# Mutations in a minibinder against a Cutibacterium DUF304 domain-containing protein

Target sequence: MFIDNSAGPREFGPNDDASLELPAEGAYRVQEALRVMGWDPHHPRVFSQARGLVPVWLPLTAEITWGMLSIFLSNSDGIRDSIGGWFCFIFFLGTPVWILSDVTLRRYGVDYDKIWTRFGPFFYHQIRFTDITRFDIGGHRYKIWAGKTKINIDYHRYDYALVHLRLAEELHHRHIQLPQANITDPNWDEQAQIWRNILAADAYREHRDFYNTNPEQLAHLNALTPPPHHYDN

Starting binder sequence: GGGFLLAHLALIILLRFFFKKAKKFLLNPNFDVNDSEDAEELQEIAFDYGTYTELYPEVFEEELKKFFPKYKSAEDFKIYFQ

Modelled complex:
């Protein structure tokens, strides 16, 4: 006798196919995966500004495009007959299209190993946390360098817990240029202690319930605030 | 005004890319939340789903029926992202 019907016989008929294209267990797995990713700060994070900006820039771009095409096709004021007219057309059409493209296609992300930015399929830049030489964390802006390569993250509503954790881990075993101290400065050790505390506290604060229910992860985080026995560099 | 047709066409093109990616990913039985590529793709799909269904629900519904013809409404599709 079958009590669980997930593996039981399915009766097939002409009108019963729509609700089972994606299996019910697949729906449960996707929902659970999203919940775990939002709860556990170690999973990759991806963000964009599309939800905040697309509703404004899409209709704005459409209206500017309509207006510029109407002016250009009617040849108002001889705009099509001069190089200056073509420059105005390209600039006033190109700028809002470029902004809309940036808003809709730009993604920022972080995983355990790296921080990255992507513009659709065209551009991809990354900085591995192990290669970071300098960082600066301001109000809502994060600047991270690997030598001359820099990534700016300006989205202040992003969950930065993984970034803070990873920076604290790197700062705990190697020298990194701090916002207010070069590696050779005599106060570097004092500033490093302040930044280890700030980074660990920020990671903890953003996911307090996770750390309080996962004692091994909390112990790891607390191990990052004391100075290390030695630095790898 | 008159640019509304252009905005509608652009939205259809963006939704077609979204539904291609979503169909391919959601029919993959072997996704792994611990694999960073799968996790990133899932978060992007969920993010875009929320954006399109909140801001452009009628166009989303029309395009949904083209890519998932077995679904009778957007509500059937919603169980995978909410």

All structures and outcomes described here come from computation, and none has been measured experimentally.

## Asn30 to Asp, Ala74 to Arg and Ile79 to Glu

This variant underperforms the starting binder in silico. It adds charge to a binder loop at position 30 and to helix 4 at positions 74 and 79. Neither sequence is placed reliably on the target, so contacts cannot explain the difference. The starting binder remains the working design.

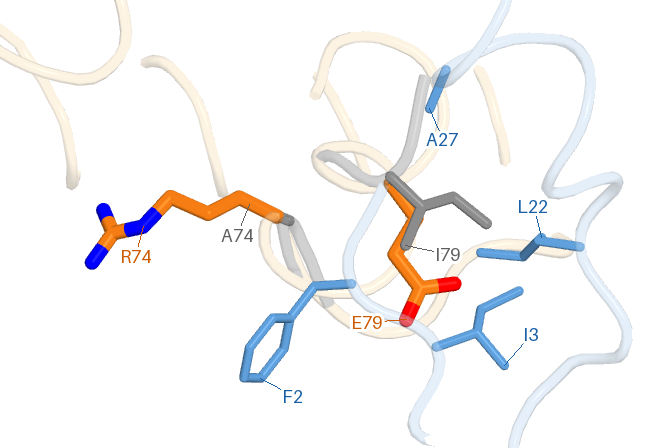
Ile79 to Glu and Ala74 to Arg with target Phe2, Ile3, Leu22 and Ala27, showing old side chains in gray, new ones in orange and target residues in blue. These views use one predicted model apiece and draw its polar contacts as dashes; some don't hold up in repeat predictions, and the text doesn't count them.

## Val33 to Thr and Phe68 to Ile

The pair comes out behind in the prediction and is dropped. Both mutations lie in binder loops, one adding a hydroxyl and the other removing an aromatic ring. The binding mode remains uncertain.

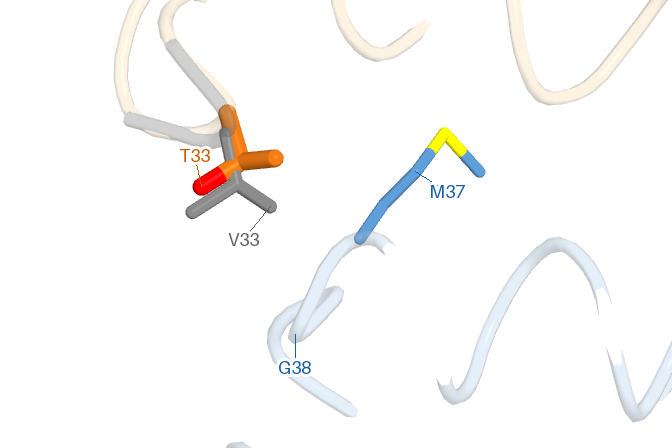
Val33 to Thr with target Met37 and Gly38.

## Gln43 to Arg and Tyr56 to Asp

A weaker binder is expected here, and the working design stands. Charges replace neutral side chains in helix 2 and a loop, again without a dependable model of the complex to interpret.

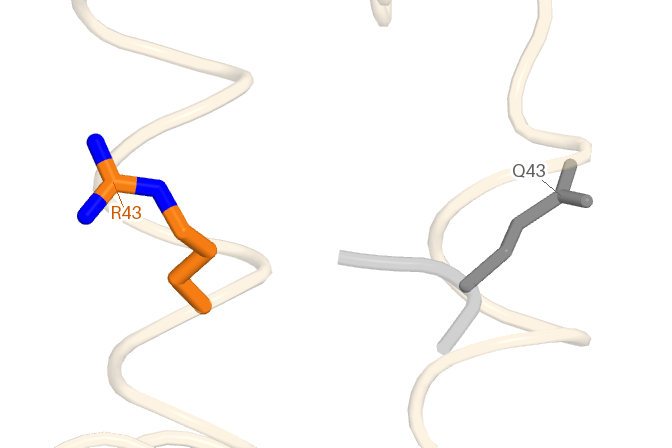
Gln43 to Arg, with no target residue near enough to be drawn.

## Ala7 to Val, Tyr71 to Lys and Ile79 to Glu

This variant outperforms the starting binder by a wide margin in silico and becomes the working design. A defined binding mode emerges, with Val7 in helix 1 resting against target Leu58. In helix 4, Glu79 lies against target Ala27 and forms a backbone hydrogen bond with target Gln31, while Lys71 makes no lasting contact.

The larger valine plausibly suits its hydrophobic neighbor, but no mutation can take sole credit. Glu79 also appears in the first variant, where it does not suffice to settle the binder.

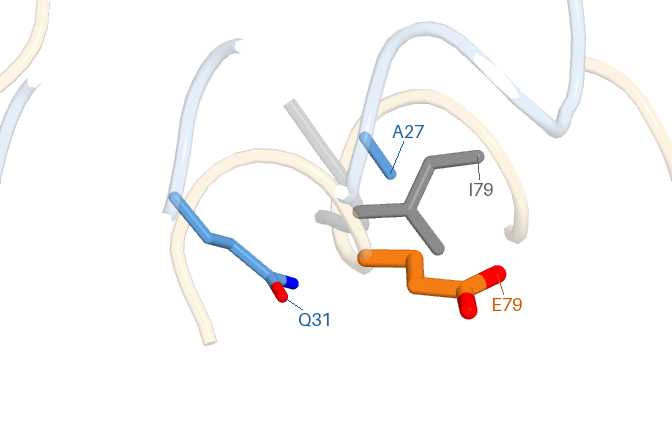
Ile79 to Glu with target Ala27 and Gln31.

## Pro29 to Glu and Glu40 to Gln

These mutations are predicted to be tolerated, with essentially no change, and are not adopted. Loop position 29 keeps its backbone hydrogen bond with target Arg29. In helix 2, Gln40 removes a negative charge near target Asp111, but loses contact with target Val46 and switches its hydrogen bond from target Trp116 to Lys114. Gains and losses may cancel.

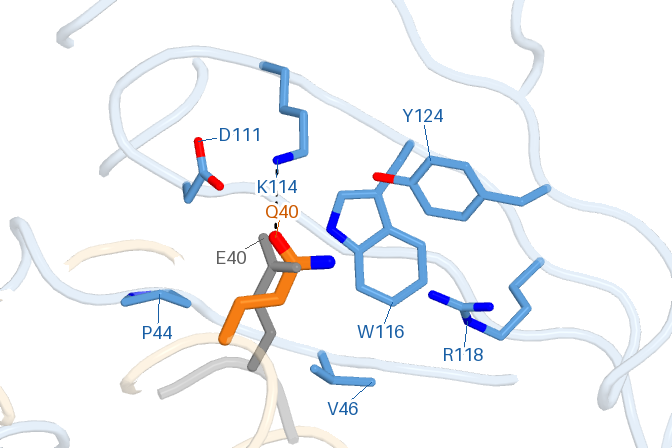
Glu40 to Gln with target Pro44, Val46, Asp111, Lys114 and Trp116.

## Ala39 to Gly, Glu44 to Trp and Asp76 to Glu

The combination is predicted to be severely damaging and is discarded. The binder no longer docks convincingly. In helix 2, Glu44 forms salt bridges with target Arg107 and Arg118, which tryptophan cannot replace. Glycine also removes the methyl group that meets target Pro44 and may loosen the helix. Asp76 has no stable target contact to lose.

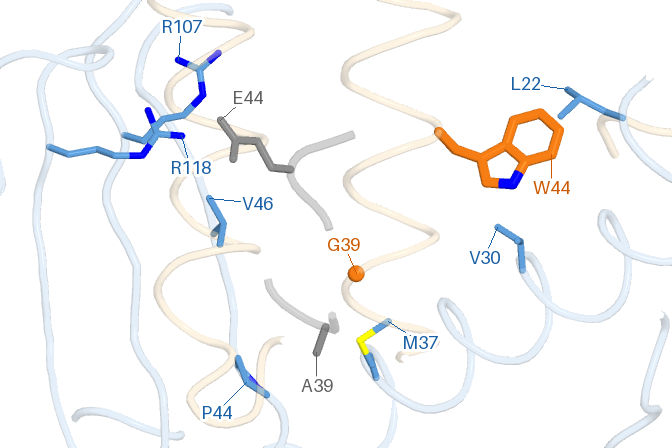
Glu44 to Trp and Ala39 to Gly with target Pro44, Val46, Arg107 and Arg118.

## Lys23 to Phe and Tyr80 to Asn

This variant falls far behind in the prediction, loses its defined placement and is dropped. Lys23 in helix 1 only grazes the target. Tyr80 in helix 4, however, covers target Leu22, Gly26, Ala27 and Val30 and hydrogen-bonds to the backbone of target Pro23. Small, polar asparagine probably cannot fill that role.

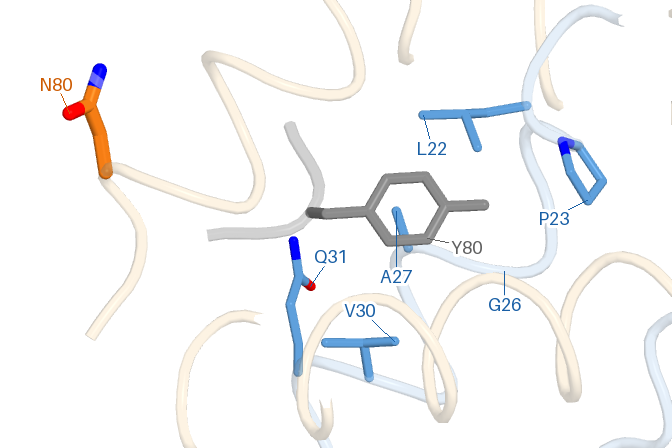
Tyr80 to Asn with target Leu22, Pro23, Gly26, Ala27 and Val30.

## Glu54 to Arg, Lys70 to Arg and Asp76 to Glu

The set is expected to reduce affinity sharply and is not kept. Loop residue 70 loses its salt bridge with target Glu21 despite staying positive. Position 54 in helix 2 loses its light contact with target Arg51, possibly through charge repulsion. A new contact between Glu76 and target Leu20 apparently does not compensate.

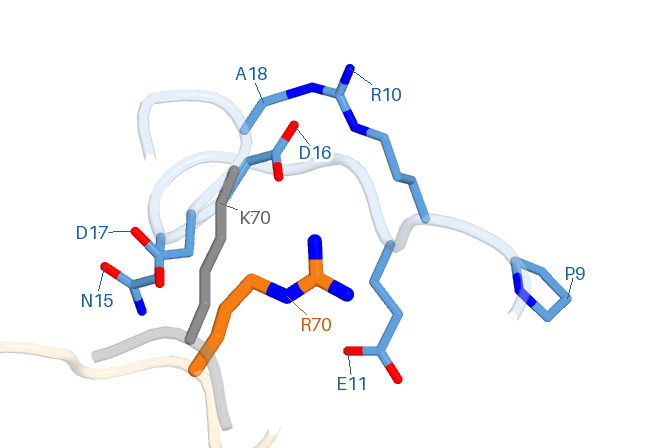
Lys70 to Arg with target Asn15, Asp16, Asp17 and Ala18.

## Asp48 to Ser, Leu55 to Phe and Lys72 to Ile

The prediction gives a much weaker binder in a shifted position, so the working design stays. In helix 2, Ser48 gives up the salt bridge with target Arg107, and Phe55 loses the contacts leucine makes with target Val54 and Pro55. Both losses could matter. Position 72 has no consistent target contact before or after.

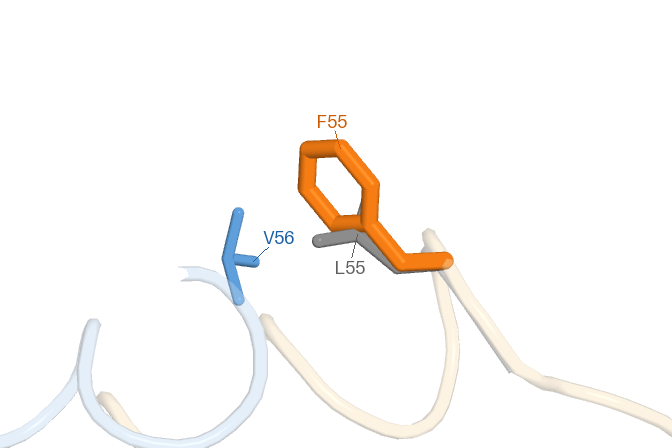
Leu55 to Phe with target Val56.

## Leu14 to Asp and Gln43 to Glu

This pair comes out ahead in the prediction and is carried into the working design. Leu14 in helix 1 only brushes target Leu105, whereas Asp14 sits against target Leu105 and Pro121 and forms a salt bridge with target Arg118. In helix 2, Glu43 contacts target Arg45 and Val46, giving up glutamine's contact with target Met37 and its hydrogen bonds to the target backbone.

The binder shifts, bringing its Phe4, Val7 and Ile13 against target Thr61, Leu100 and Phe122, respectively. Added negative charge near the target's arginines may help, although the two mutations cannot be separated.

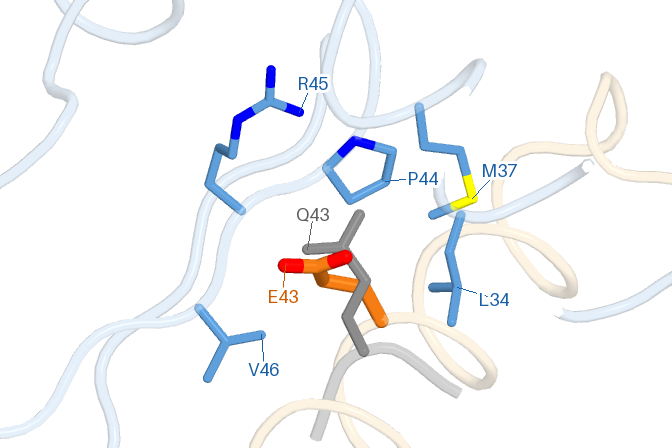
Gln43 to Glu with target Met37, Pro44, Arg45 and Val46.

## Phe31 to Leu and Phe81 to Met

The variant underperforms in silico and is set aside. Loop residue Phe31 lies against target Arg29 and Val30, with a backbone hydrogen bond to the former. Leucine retains only a glancing contact with Val30, suggesting that the ring helps seat the loop. Position 81 loses its marginal contacts with target Val30 and Leu34.

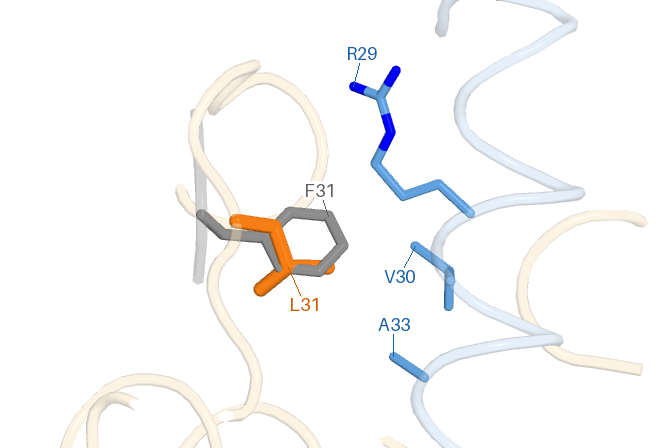
Phe31 to Leu with target Arg29, Val30 and Ala33.

## Ala39 to Val and Tyr80 to Phe

These mutations are expected to reduce affinity and are not retained. Phe80 still meets target Leu22, Ala27 and Val30, but lacks the hydroxyl for the hydrogen bond to target Pro23. Val39 keeps target Pro44 and loses Met37. Either the missing hydroxyl or the branched residue in helix 2 could be responsible.

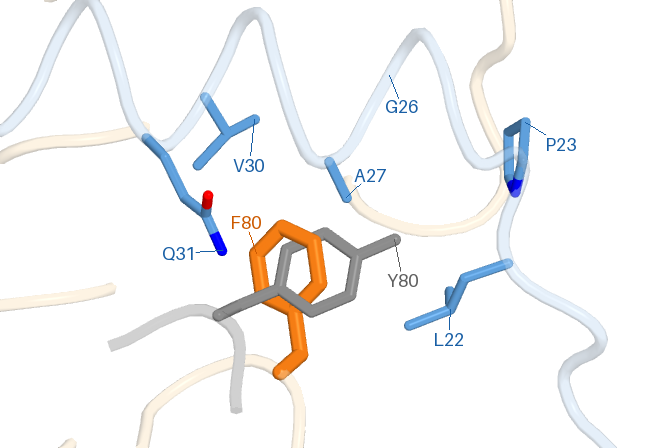
Tyr80 to Phe with target Leu22, Pro23, Ala27 and Val30.

## Glu40 to Tyr, Leu42 to Phe and Phe77 to His

A much weaker binder is predicted, with no reliable placement, and it is discarded. Tyrosine cannot reproduce the salt bridge that Glu40 now makes with target Lys114. The other mutations alter hydrophobic contacts, adding bulk against target Leu34 and polarity against target Leu22. Their individual effects are unresolved.

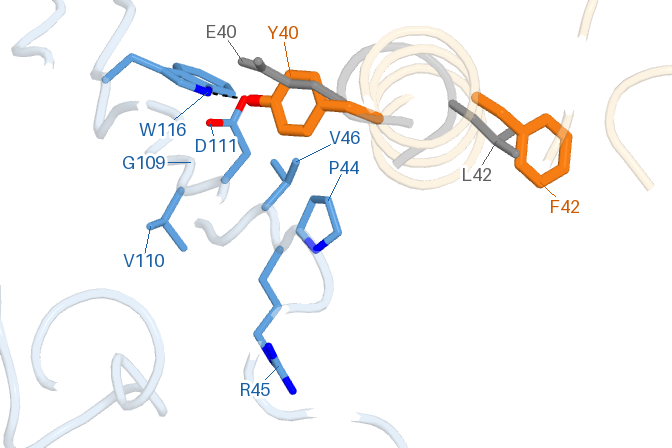
Glu40 to Tyr and Leu42 to Phe with target Pro44, Val46, Asp111 and Trp116.

## Leu42 to Ala, Glu43 to Gln and Glu54 to Ser

This helix 2 variant underperforms badly in silico, leaving the working design unchanged. Ala42 no longer reaches target Leu34, and Ser54 loses the salt bridge that Glu54 now forms with target Arg51. Gln43 regains target Met37 but gives up the negative charge. The shortened side chains plausibly remove useful anchors.

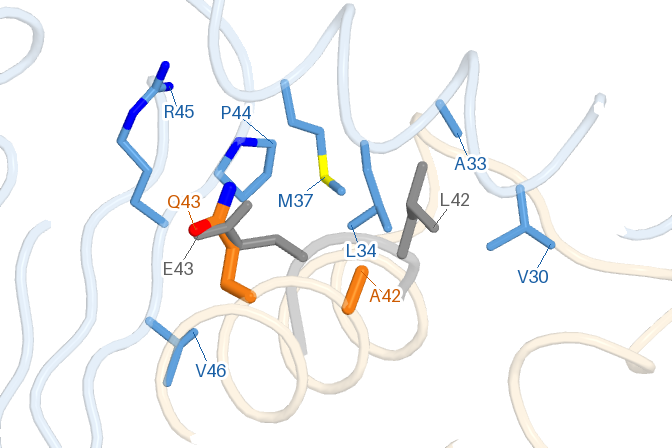
Glu43 to Gln and Leu42 to Ala with target Leu34, Met37, Arg45 and Val46.

## Glu43 to Met and Asp76 to Asn

The pair is predicted to be highly damaging and is dropped. Each mutation removes a negative charge, and the complex becomes uncertain. Glu43 adjoins target Arg45 and Val46, while Asp76 only skims target Leu22. Neither forms a salt bridge, so direct contacts do not explain the size of the loss.

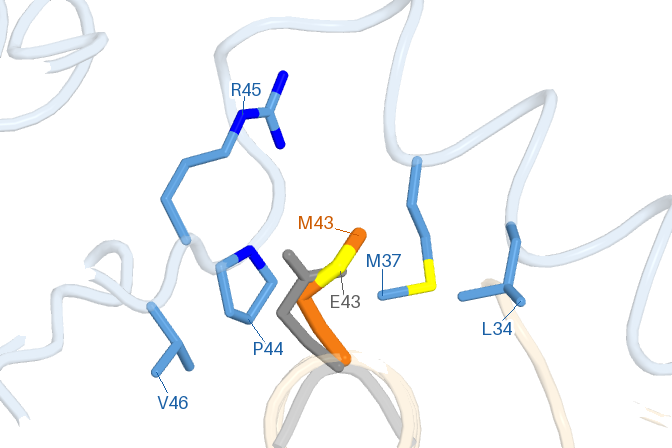
Glu43 to Met with target Met37, Arg45 and Val46.

## Leu42 to Phe and Glu54 to Asp

This variant comes out far behind in the prediction and is not adopted. Phe42 spreads beyond target Leu34 to Val30, Ala33 and Met37, but the shorter Asp54 loses target Arg51. Binder Asp14 also loses its salt bridge with target Arg118. Broader local packing may come at the cost of charge pairs elsewhere.

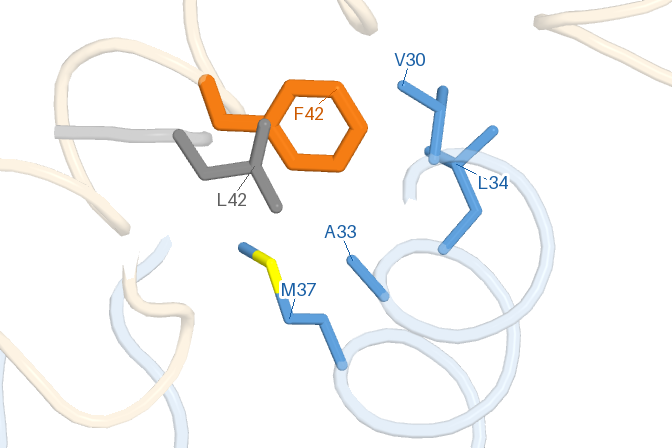
Leu42 to Phe with target Val30, Ala33, Leu34 and Met37.

## Phe47 to Tyr and Asp48 to Glu

Although chemically conservative, these mutations are expected to reduce affinity greatly and are discarded. No trustworthy binding mode remains. Binder Phe47 fits against target Val46, Phe47, Ser48 and Arg107, while binder Asp48 forms salt bridges with target Arg107 and Arg118. This part of helix 2 may have little room for an added hydroxyl or a longer acid.

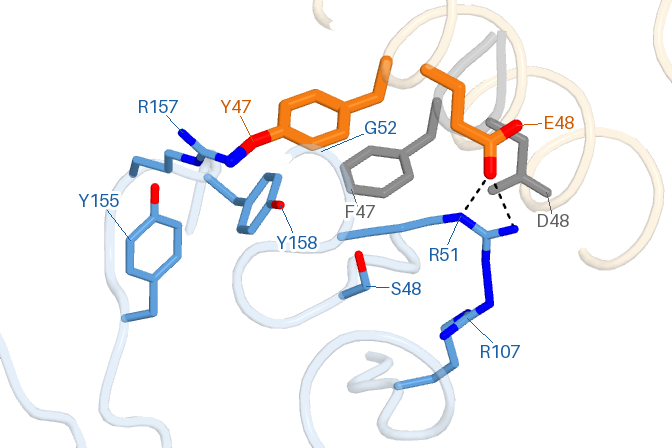
Phe47 to Tyr and Asp48 to Glu with target Ser48, Arg51 and Arg107.

## Ala39 to Val and Glu43 to Tyr

The variant is expected to be a far weaker binder and is not kept. Tyr43 adds contact with target Met37, but Val39 loses target Pro44. The binder shifts, and helix 1 loses contact with target Thr61, Ala62 and Leu100. Extra bulk in helix 2 may therefore disturb distant contacts.

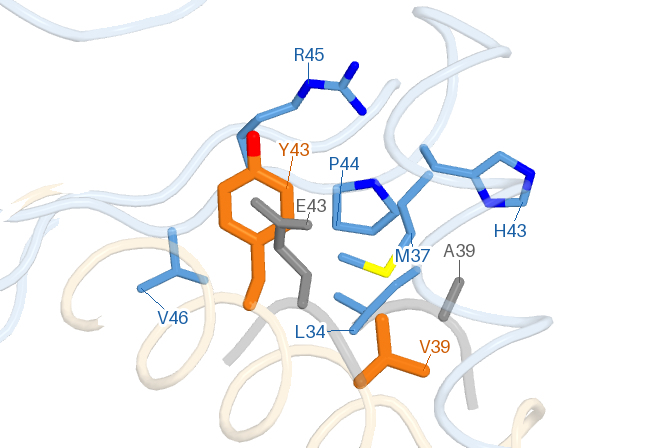
Glu43 to Tyr and Ala39 to Val with target Met37, Pro44, Arg45 and Val46.

## Final design

The best design combines Ala7 to Val, Tyr71 to Lys and Ile79 to Glu with Leu14 to Asp and Gln43 to Glu. It far outperforms the starting binder in silico and has a confidently modelled interface.

Final binder sequence: GGGFLLVHLALIIDLRFFFKKAKKFLLNPNFDVNDSEDAEELEEIAFDYGTYTELYPEVFEEELKKFFPKKKSAEDFKEYFQ

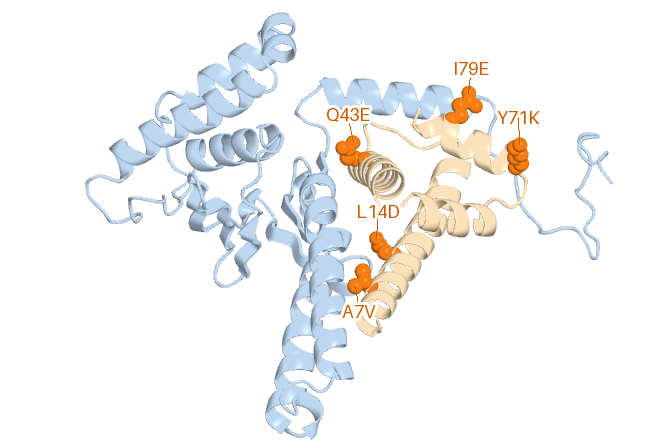
The whole final complex, with the target in pale blue, the binder in pale orange and side chains that differ from the start as orange spheres.

## What the target wants from a binder

The predictions favor acidic side chains facing the target's basic residues. Binder Asp14, Glu44 and Asp48 pair with target Arg118, Asp48 also with target Arg107, Glu54 with target Arg51, and Glu40 with target Lys114. Glutamate is also favored at binder position 43.

Hydrophobic side chains of matching size complete the modelled interface. Binder Phe4, Val7 and Ile13 seat helix 1, Phe31 holds a loop against target Val30, and Ala39, Leu42, Phe47 and Leu55 seat helix 2. Binder Tyr80 supplies both a ring and a hydrogen bond beside target Leu22 and Pro23.

Because mutations come in groups, preferences at single positions remain inferences. The predictions argue against removing or resizing the acids at binder positions 44, 48 and 54, adding bulk at 39, 42 or 43, and replacing Phe31, Phe47 or Tyr80, even with similar residues.